# Designing a two-helix binder for EutP

A proline, the second of an adjacent pair, sits in a loop at the heart of this site, with arginines scattered around it. The target is the ethanolamine utilization protein EutP from Desulfovibrio, possibly a single domain of it, and the binder is a 64-residue miniprotein.

Target: MRRIMIMGERGAGRRSLARALGQAPVFMPQPLAVEYAGRFIIPPPEFLENRRFYRALITTAADCDSLLFIQDAARRTSAFPPGLARIFNRHVIGIITKTDLPDASLDRAARFLHNAGLQKTYALSVVSGEGMDTLRRNEPALFA

Starting binder: QREEHREEFIEFFEKFDDGYEEILERYEERGGNDEDALEKDHNELYNEFQQLFEELERRLEERQ

The two are predicted to dock like this:
């Protein structure tokens, strides 16, 4: 079975998104541990926030068909370096989360993900469900 | 299929991370509360490295 890796900074909503797609993550109390939730692989945020972990991300992604980059729409900065998507040679989809927050900016978040090398981004809220139908129609493999 | 340039891309990402860490250190040294300055410094870093990334890609394609 092919798997999907979900990457994002601390607090971006990686686990909440996996639950909304129909897979509940296994609880993982240990820091720096990769979390498995059905067909989803959720690296800890340190793998993105610490440059020594790029090789670990590549190794983990080798077991996956697709990658999700999650950007919190309320963040004014991003840990995703420009062009990051290039090293995975996989299908990479951008998810803009926290779109219901007052400081959310869709344009800012989309710019961060575009600069990271993504062409496809989807804005959604797992709280309200807004945007989930569009994601399902355009990326049905995420829900299978 | 050819991932022969992964080390060059990783080195590029590490330079970006170094710049971002410096920006975060300055932000914290100044009190950790000037989010406008943080965002401005980060945007400048991002714009610089976006241009550098395009140059890197061009150079690596010319070597193939």
């Amino acid at each position: 079975m092919r798997r999907i890796m979900i990457m994002g900074e601390r607090g971006a909503g990686r686990r909440s998104l996996a639950r909304a797609l129909g897979q509940a993550p296994v609880f993982m109390p240990q820091p720096l541990a990769v979390e498995y939730a059905g067909r989803f692989i959720i690296p800890p945020p340190e793998f993105l926030e610490n440059r020594r972990f790029y090789r670990a991300l590549i190794t983990t992604a080798a077991d996956c068909d697709s990658l999700l980059f999650i950007q919190d729409a309320a963040r004014r900065t991003s840990a995703f370096p420009p062009g990051l998507a290039r090293i995975f040679n996989r299908h990479v989809i951008g998810i803009i989360t926290k779109t219901d927050l007052p400081d959310a900016s869709l344009d800012r978040a989309a710019r961060f993900l575009h600069n990271a090398g993504l062409q496809k981004t989807y804005a959604l809220s797992v709280v309200s469900g807004e945007g989930m139908d569009t994601l399902r129609r355009n990326e049905p493999a995420l829900f299978a | 299929q050819r991932e022969e340039h992964r080390e060059e891309f990783i080195e590029f990402f590490e330079k970006f991370d170094d710049g971002y860490e410096e920006i975060l250190e300055r932000y914290e040294e100044r009190g950790g509360n000037d989010e406008d300055a943080l965002e401005k410094d980060h945007n400048e870093l991002y714009n610089e490295f976006q241009q550098l990334f395009e140059e890197l890609e061009r150079r690596l394609e010319e070597r193939q």

All structures and binding outcomes here come from computation, not measurement. Edits always refer to the binder. Each design is compared with the parent, the best design so far, which changes only when an improvement is predicted.

## The proline loop and the arginines around it

Q: Is there any binding benefit from F16V+E35Q?

A: None. It is a large predicted liability. In helix 1, Phe16 covers target Pro81 and Pro82, while the shorter valine reaches only Pro81. In helix 2, Gln35 gives up the contact with target Arg76. Binder Tyr20 also loses its hydrogen bonds, so the damage may extend beyond either edit.

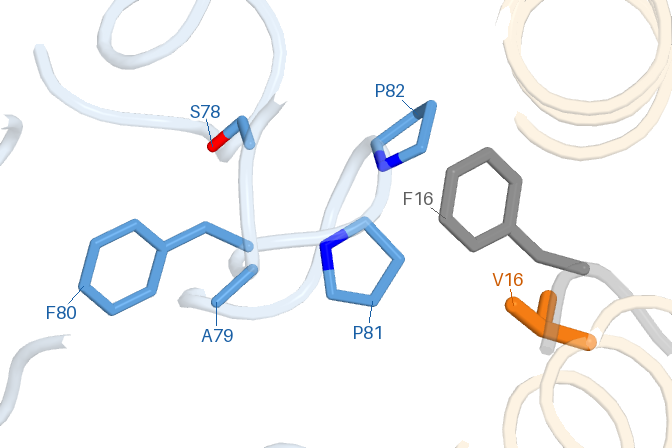
F16V beside target Pro81 and Pro82, with the old side chain gray, the new one orange and target residues blue. These views use one predicted model apiece and draw its polar contacts as dashes; the text counts only contacts that most of the models share.

Q: Should E14R+Y20L be considered a gain-of-binding variant?

A: No, it is predicted to lose binding. Arg14 hydrogen-bonds to the backbone of target Arg51, but replaces a salt bridge to target Arg55 with a nearby like charge. Leu20 lacks the hydroxyl that bonds to target Arg75 and Thr77, and only grazes the loop. Either change could be costly.

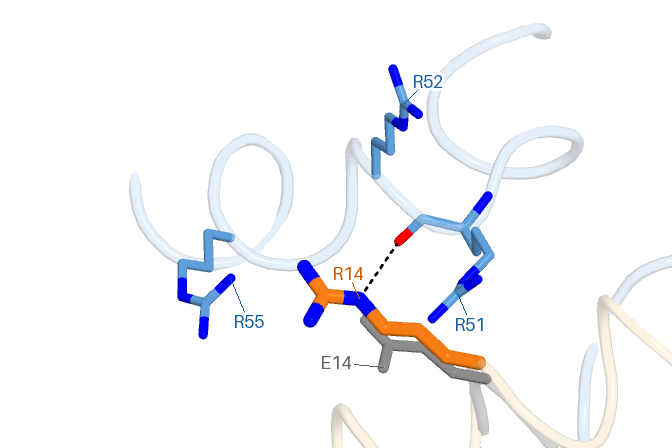
E14R with target Arg51, Arg52 and Arg55.

Q: True or false: with L38Y+N43A, the binder no longer binds as well as the parent.

A: True, it is expected to bind less well. Tyr38 rests on target Thr77 just as leucine does, and Ala43 loses only a faint touch on target Phe112. These local changes explain little, though binder Asp18 also loses its salt bridge to target Arg51.

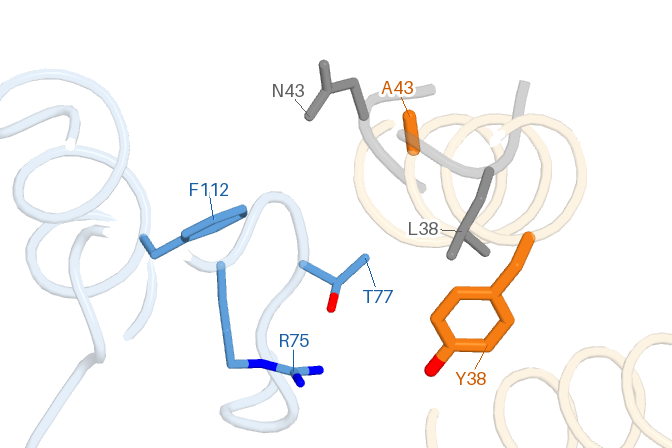
L38Y and N43A with target Arg75, Thr77 and Phe112.

Q: Would F13I+E39Q tighten or loosen the grip on the target?

A: Loosen it greatly, by prediction. Phe13 in helix 1 fills a mostly nonpolar patch formed by target Tyr54, Pro81, Gly83, Leu84 and Ile87. Isoleucine misses Gly83 and Ile87. Gln39 still hydrogen-bonds to target Arg76 but has no charge to pair with it. Both losses may contribute.

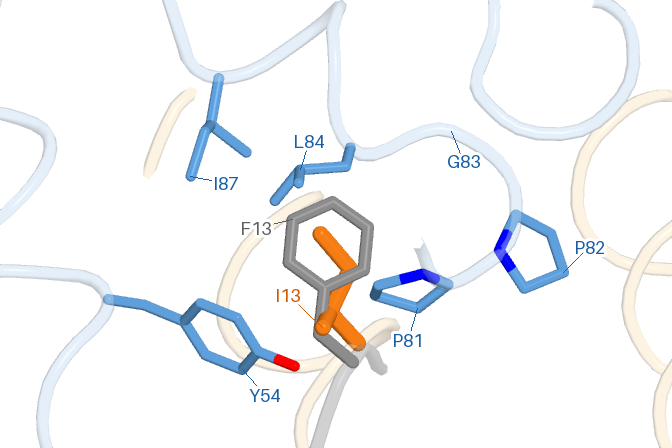
F13I among target Tyr54, Pro81, Gly83, Leu84 and Ile87.

Q: Does E3Q+D18M make the binder–target association less stable?

A: No, modelled stability is about the same. Position 3 has no lasting target contact either way. Met18 stays against target Arg51 without the aspartate's salt bridge, which suggests that this charge pair is dispensable.

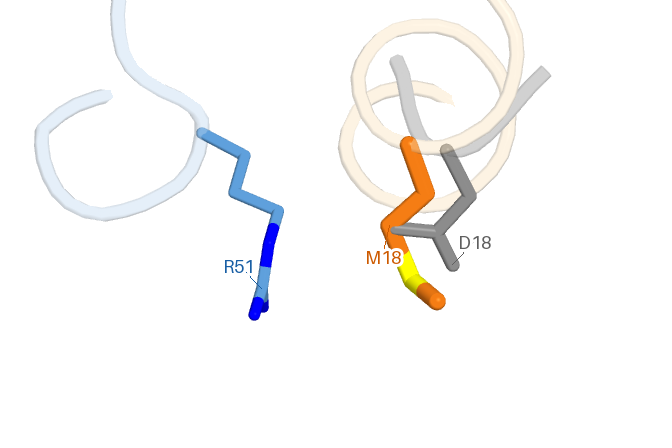
D18M beside target Arg51.

Q: Does binding benefit from Q1V+D36Y?

A: No benefit and no harm are predicted. Unlike glutamine, Val1 lies against target Arg86 and Ile87, and its backbone bonds to Arg86 and Asn89. Tyr36 abandons a salt bridge to target Arg76. The effects may cancel, or both may be minor.

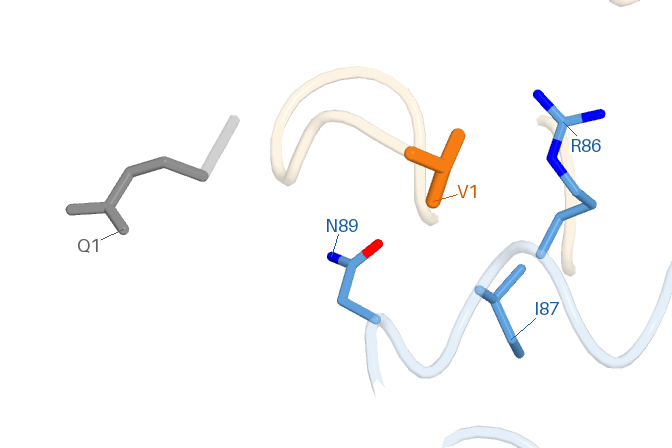
Q1V near target Arg86, Ile87 and Asn89, with the old binder overlaid on the new pose.

Q: Does F16Y+E57D count as a gain-of-binding variant?

A: Yes, it gains binding in the model. Tyr16 keeps a ring over both target prolines and adds a hydrogen bond to the backbone of target Ser78. Asp57 preserves the salt bridge to target Arg86, and binder Tyr20 gains a bond to target Glu9. The new hydroxyl is a plausible cause, though it is not tested alone. Both edits carry forward into the new parent.

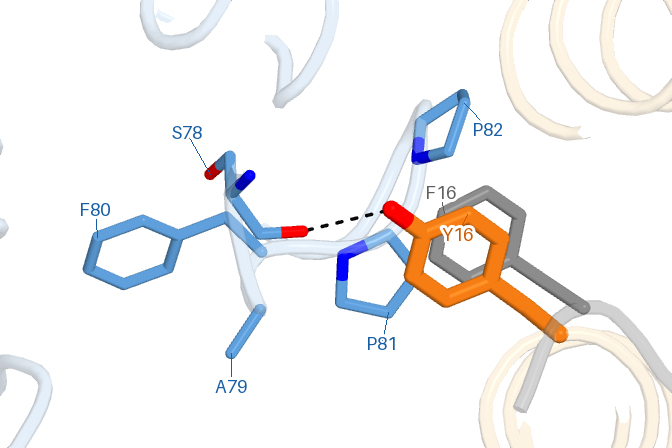
F16Y against the target loop from Ser78 to Pro82.

## Target Tyr54 and the neighboring loops

Q: True or false: D17F+F49Q binds less well than the parent.

A: True, as predicted. Asp17 in helix 1 hydrogen-bonds to target Tyr54. Phenylalanine adds contact with target Leu48 and Pro81 but cannot make that bond. In helix 2, Gln49 still meets target Pro82, now with a polar amide that probably suits proline less than an aromatic ring does.

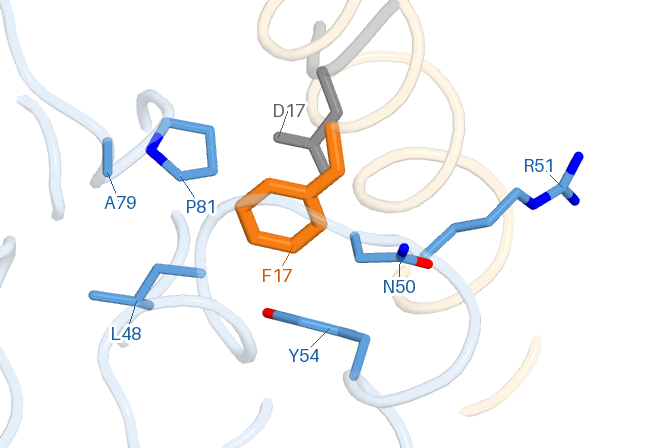
D17F among target Leu48, Arg51, Tyr54 and Pro81.

Q: Does the grip tighten or loosen with F13M+D17M?

A: It is computed to loosen. Flexible Met13 misses target Gly83 and Ile87, as isoleucine does. Met17 reaches target Leu48 and Glu49 but drops the hydrogen bond to Tyr54. Nonpolar character alone seems insufficient for this pair of positions.

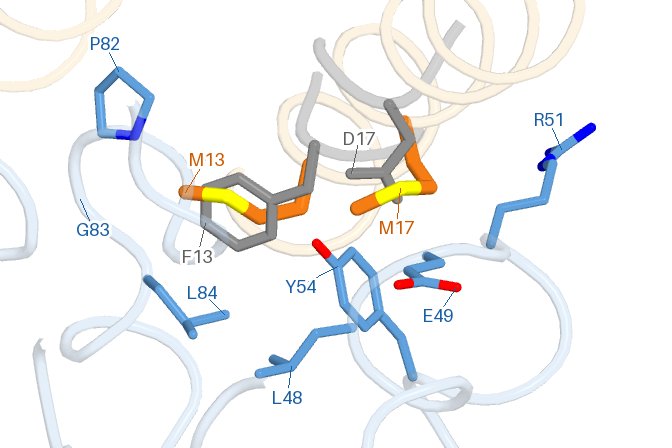
F13M and D17M with target Leu48, Arg51, Tyr54 and Leu84.

Q: Is the association less stable with Y20D+F49K?

A: Yes, it is predicted to be far less stable. The parent's Tyr20 lies along target Thr77, Ser78 and Ala79, and its Phe49 meets target Pro82. Swapping both rings for charges plausibly spoils those fits, but the complex cannot be modelled reliably, so the new contacts are unknown.

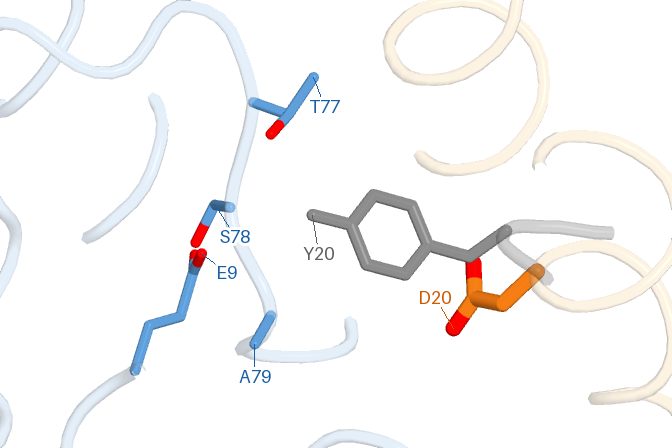
Y20D with target Glu9, Thr77, Ser78 and Ala79.

## The outer charges and the nonpolar center

Q: Does E7Q+E61V bring any binding benefit?

A: Neither benefit nor harm is expected. Gln7 turns a salt bridge with target Arg55 into a hydrogen bond, and binder Glu14 loses its bridge to the same arginine. Val61 gives up a bridge to target Arg86, which binder Asp57 still supplies. These outer charge pairs appear to matter little.

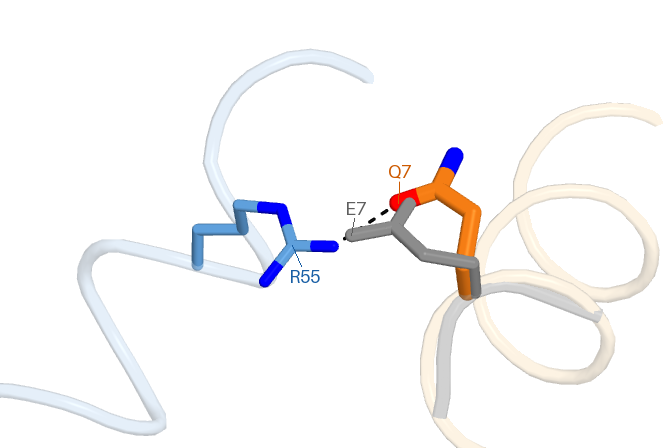
E7Q beside target Arg55.

Q: Is I10W+F13V a gain-of-binding variant?

A: No, the model has it losing binding. Trp10 keeps contact with target Tyr54 and trades Arg55 for Ile87. Val13 no longer reaches target Tyr54 or Gly83, and binder Asp17 loses its bond to Tyr54. A big ring one turn away apparently cannot stand in for Phe13.

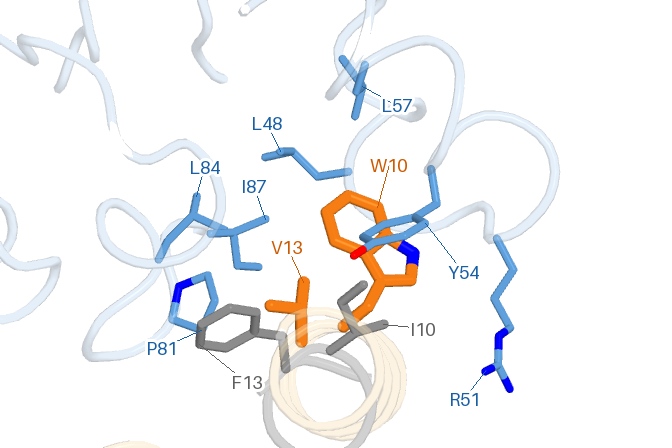
F13V and I10W with target Tyr54, Pro81, Leu84 and Ile87.

Q: True or false: with R2S+F49L, binding falls short of the parent's.

A: True, predicted binding is weaker. Arg2 only brushes target Arg86, so serine gives up little. Leu49 loses the phenylalanine's contact with target Pro82, and neighboring binder Tyr46 loses its hold on target Phe112. Position 49 is the likelier cause.

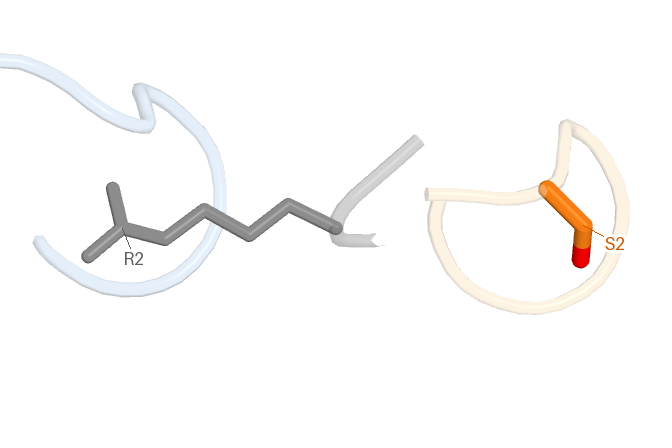
R2S, with the old binder overlaid on the new pose and no target residue close enough to draw.

Q: Would E39Y+E61Y tighten or loosen the grip?

A: Loosen it, the model says. Tyr39 touches target Arg76 without a salt bridge, and binder Glu35 loses its bridge there too. Tyr61 lets go of target Arg86. Since losing Glu61 is tolerated in E7Q+E61V, suspicion falls on the charge at position 39.

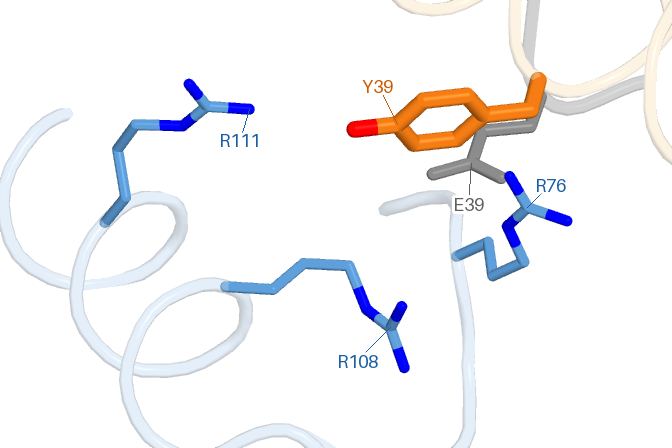
E39Y with target Arg76, Arg108 and Arg111.

## The Phe112 helix and the face of binder helix 1

Q: Does Y46F+Q50V make the association less stable?

A: No, it is predicted to become more stable. Phe46 sheds the tyrosine's bond to the backbone of target Phe112, keeps its contacts with Pro82, Phe112 and Asn115, and adds Arg111. Val50 exchanges a hydrogen bond to target Asn115 for nonpolar contact with both Asn115 and Pro82. Close packing seems worth more here than those polar bonds. This becomes the parent, with both edits kept.

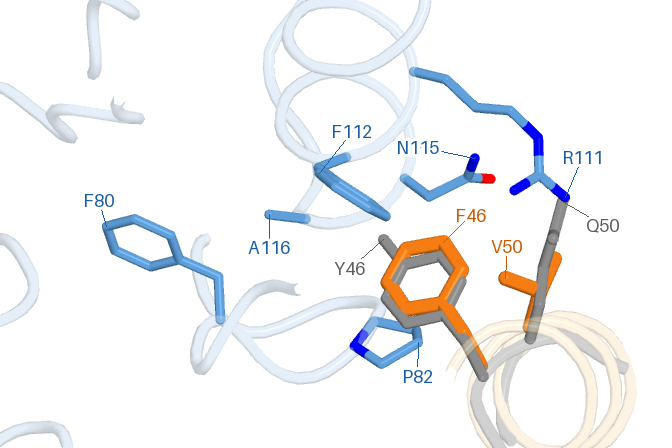
Y46F and Q50V with target Pro82, Arg111, Phe112 and Asn115.

Q: Is any binding benefit expected from D17F+Y20K?

A: None. It is a predicted liability. Phe17 again gains surface contact at the price of the bond to target Tyr54. Lys20 scarcely reaches target Ala79 and loses the tyrosine's bonds to target Glu9, Arg75 and Thr77. Binder Tyr16 also loses its bond to target Ser78.

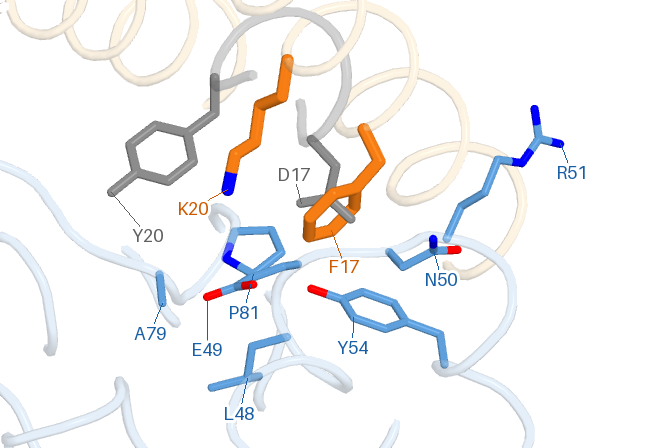
D17F and Y20K with target Leu48, Arg51, Tyr54, Ala79 and Pro81.

Q: Should D17F+F46Y be classed as a gain-of-binding variant?

A: No, it is computed to lose binding. Tyr46 hydrogen-bonds to target Phe112 and Asn115 but leaves Arg111. Phe17 once more lacks the bond to target Tyr54. Every design carrying D17F fares worse, which implicates it, although a second edit is always present.

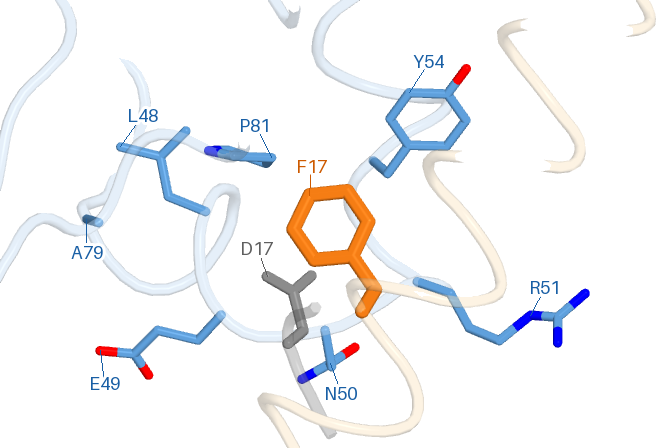
D17F with target Leu48, Asn50, Arg51, Tyr54 and Pro81.

Q: True or false: F9L+L24E no longer binds as well as the parent.

A: True, it is modelled to bind less well. Phe9 spans target Arg86 and Ile87, whereas leucine keeps only Arg86. Position 24 stays clear of the target, but a charge there might disturb the binder's own packing. Binder Tyr16 and Tyr20 also lose bonds to target Ser78 and Glu9, respectively.

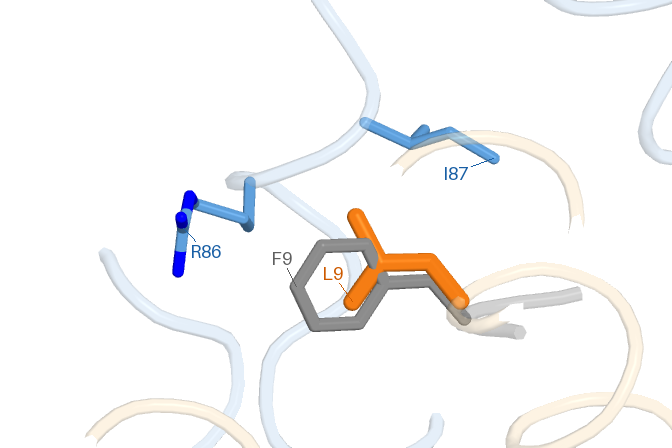
F9L beside target Arg86 and Ile87.

Q: Does F13T+F46W tighten or loosen the grip?

A: It loosens it sharply, by prediction. Small, polar Thr13 misses target Gly83 and Ile87, and binder Ile10 and Glu14 lose contact with target Tyr54. Trp46 touches the same residues as phenylalanine. The underfilled patch at position 13 is the likelier problem, though tryptophan's bulk cannot be ruled out.

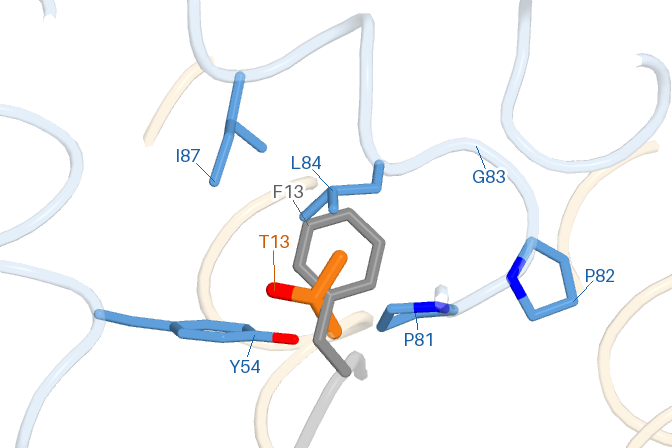
F13T among target Tyr54, Pro81, Gly83, Leu84 and Ile87.

## What the site asks of a binder

The best design overall carries F16Y+Y46F+Q50V+E57D. It is predicted to bind better than the starting binder, and its interface is modelled with confidence.

Final binder: QREEHREEFIEFFEKYDDGYEEILERYEERGGNDEDALEKDHNELFNEFVQLFEELDRRLEERQ

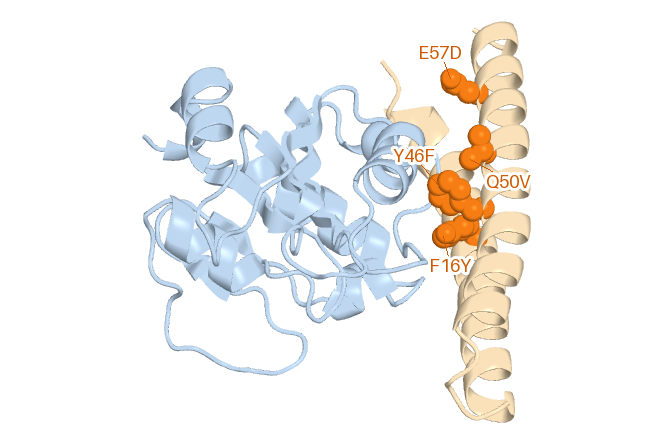
The final complex, with the target pale blue, the binder pale orange and side chains that differ from the start as orange spheres.

Because the edits come in pairs, preferences at single positions are inferences. The predictions favor aromatic side chains around the target's Pro81–Pro82 loop. Binder Phe13 has the most consistent support: every replacement loses contact with target Gly83 and belongs to a poorer design. Binder Phe9 against target Ile87 and Phe49 against Pro82 also look worth keeping, and nonpolar Phe46 and Val50 suit the surface between target Pro82 and Asn115.

Where the target offers polar partners, the predictions favor binder Tyr16 and Tyr20, whose rings lie on the loop while their hydroxyls hydrogen-bond to it. They also favor binder Asp17 at target Tyr54 and Glu39 at target Arg76. The acids at binder positions 7, 18, 36 and 61 appear more negotiable.

The changes to avoid, on these predictions, are shrinking the central rings or replacing them with charges, trading Asp17 for nonpolar bulk, and placing a positive charge beside target Arg55.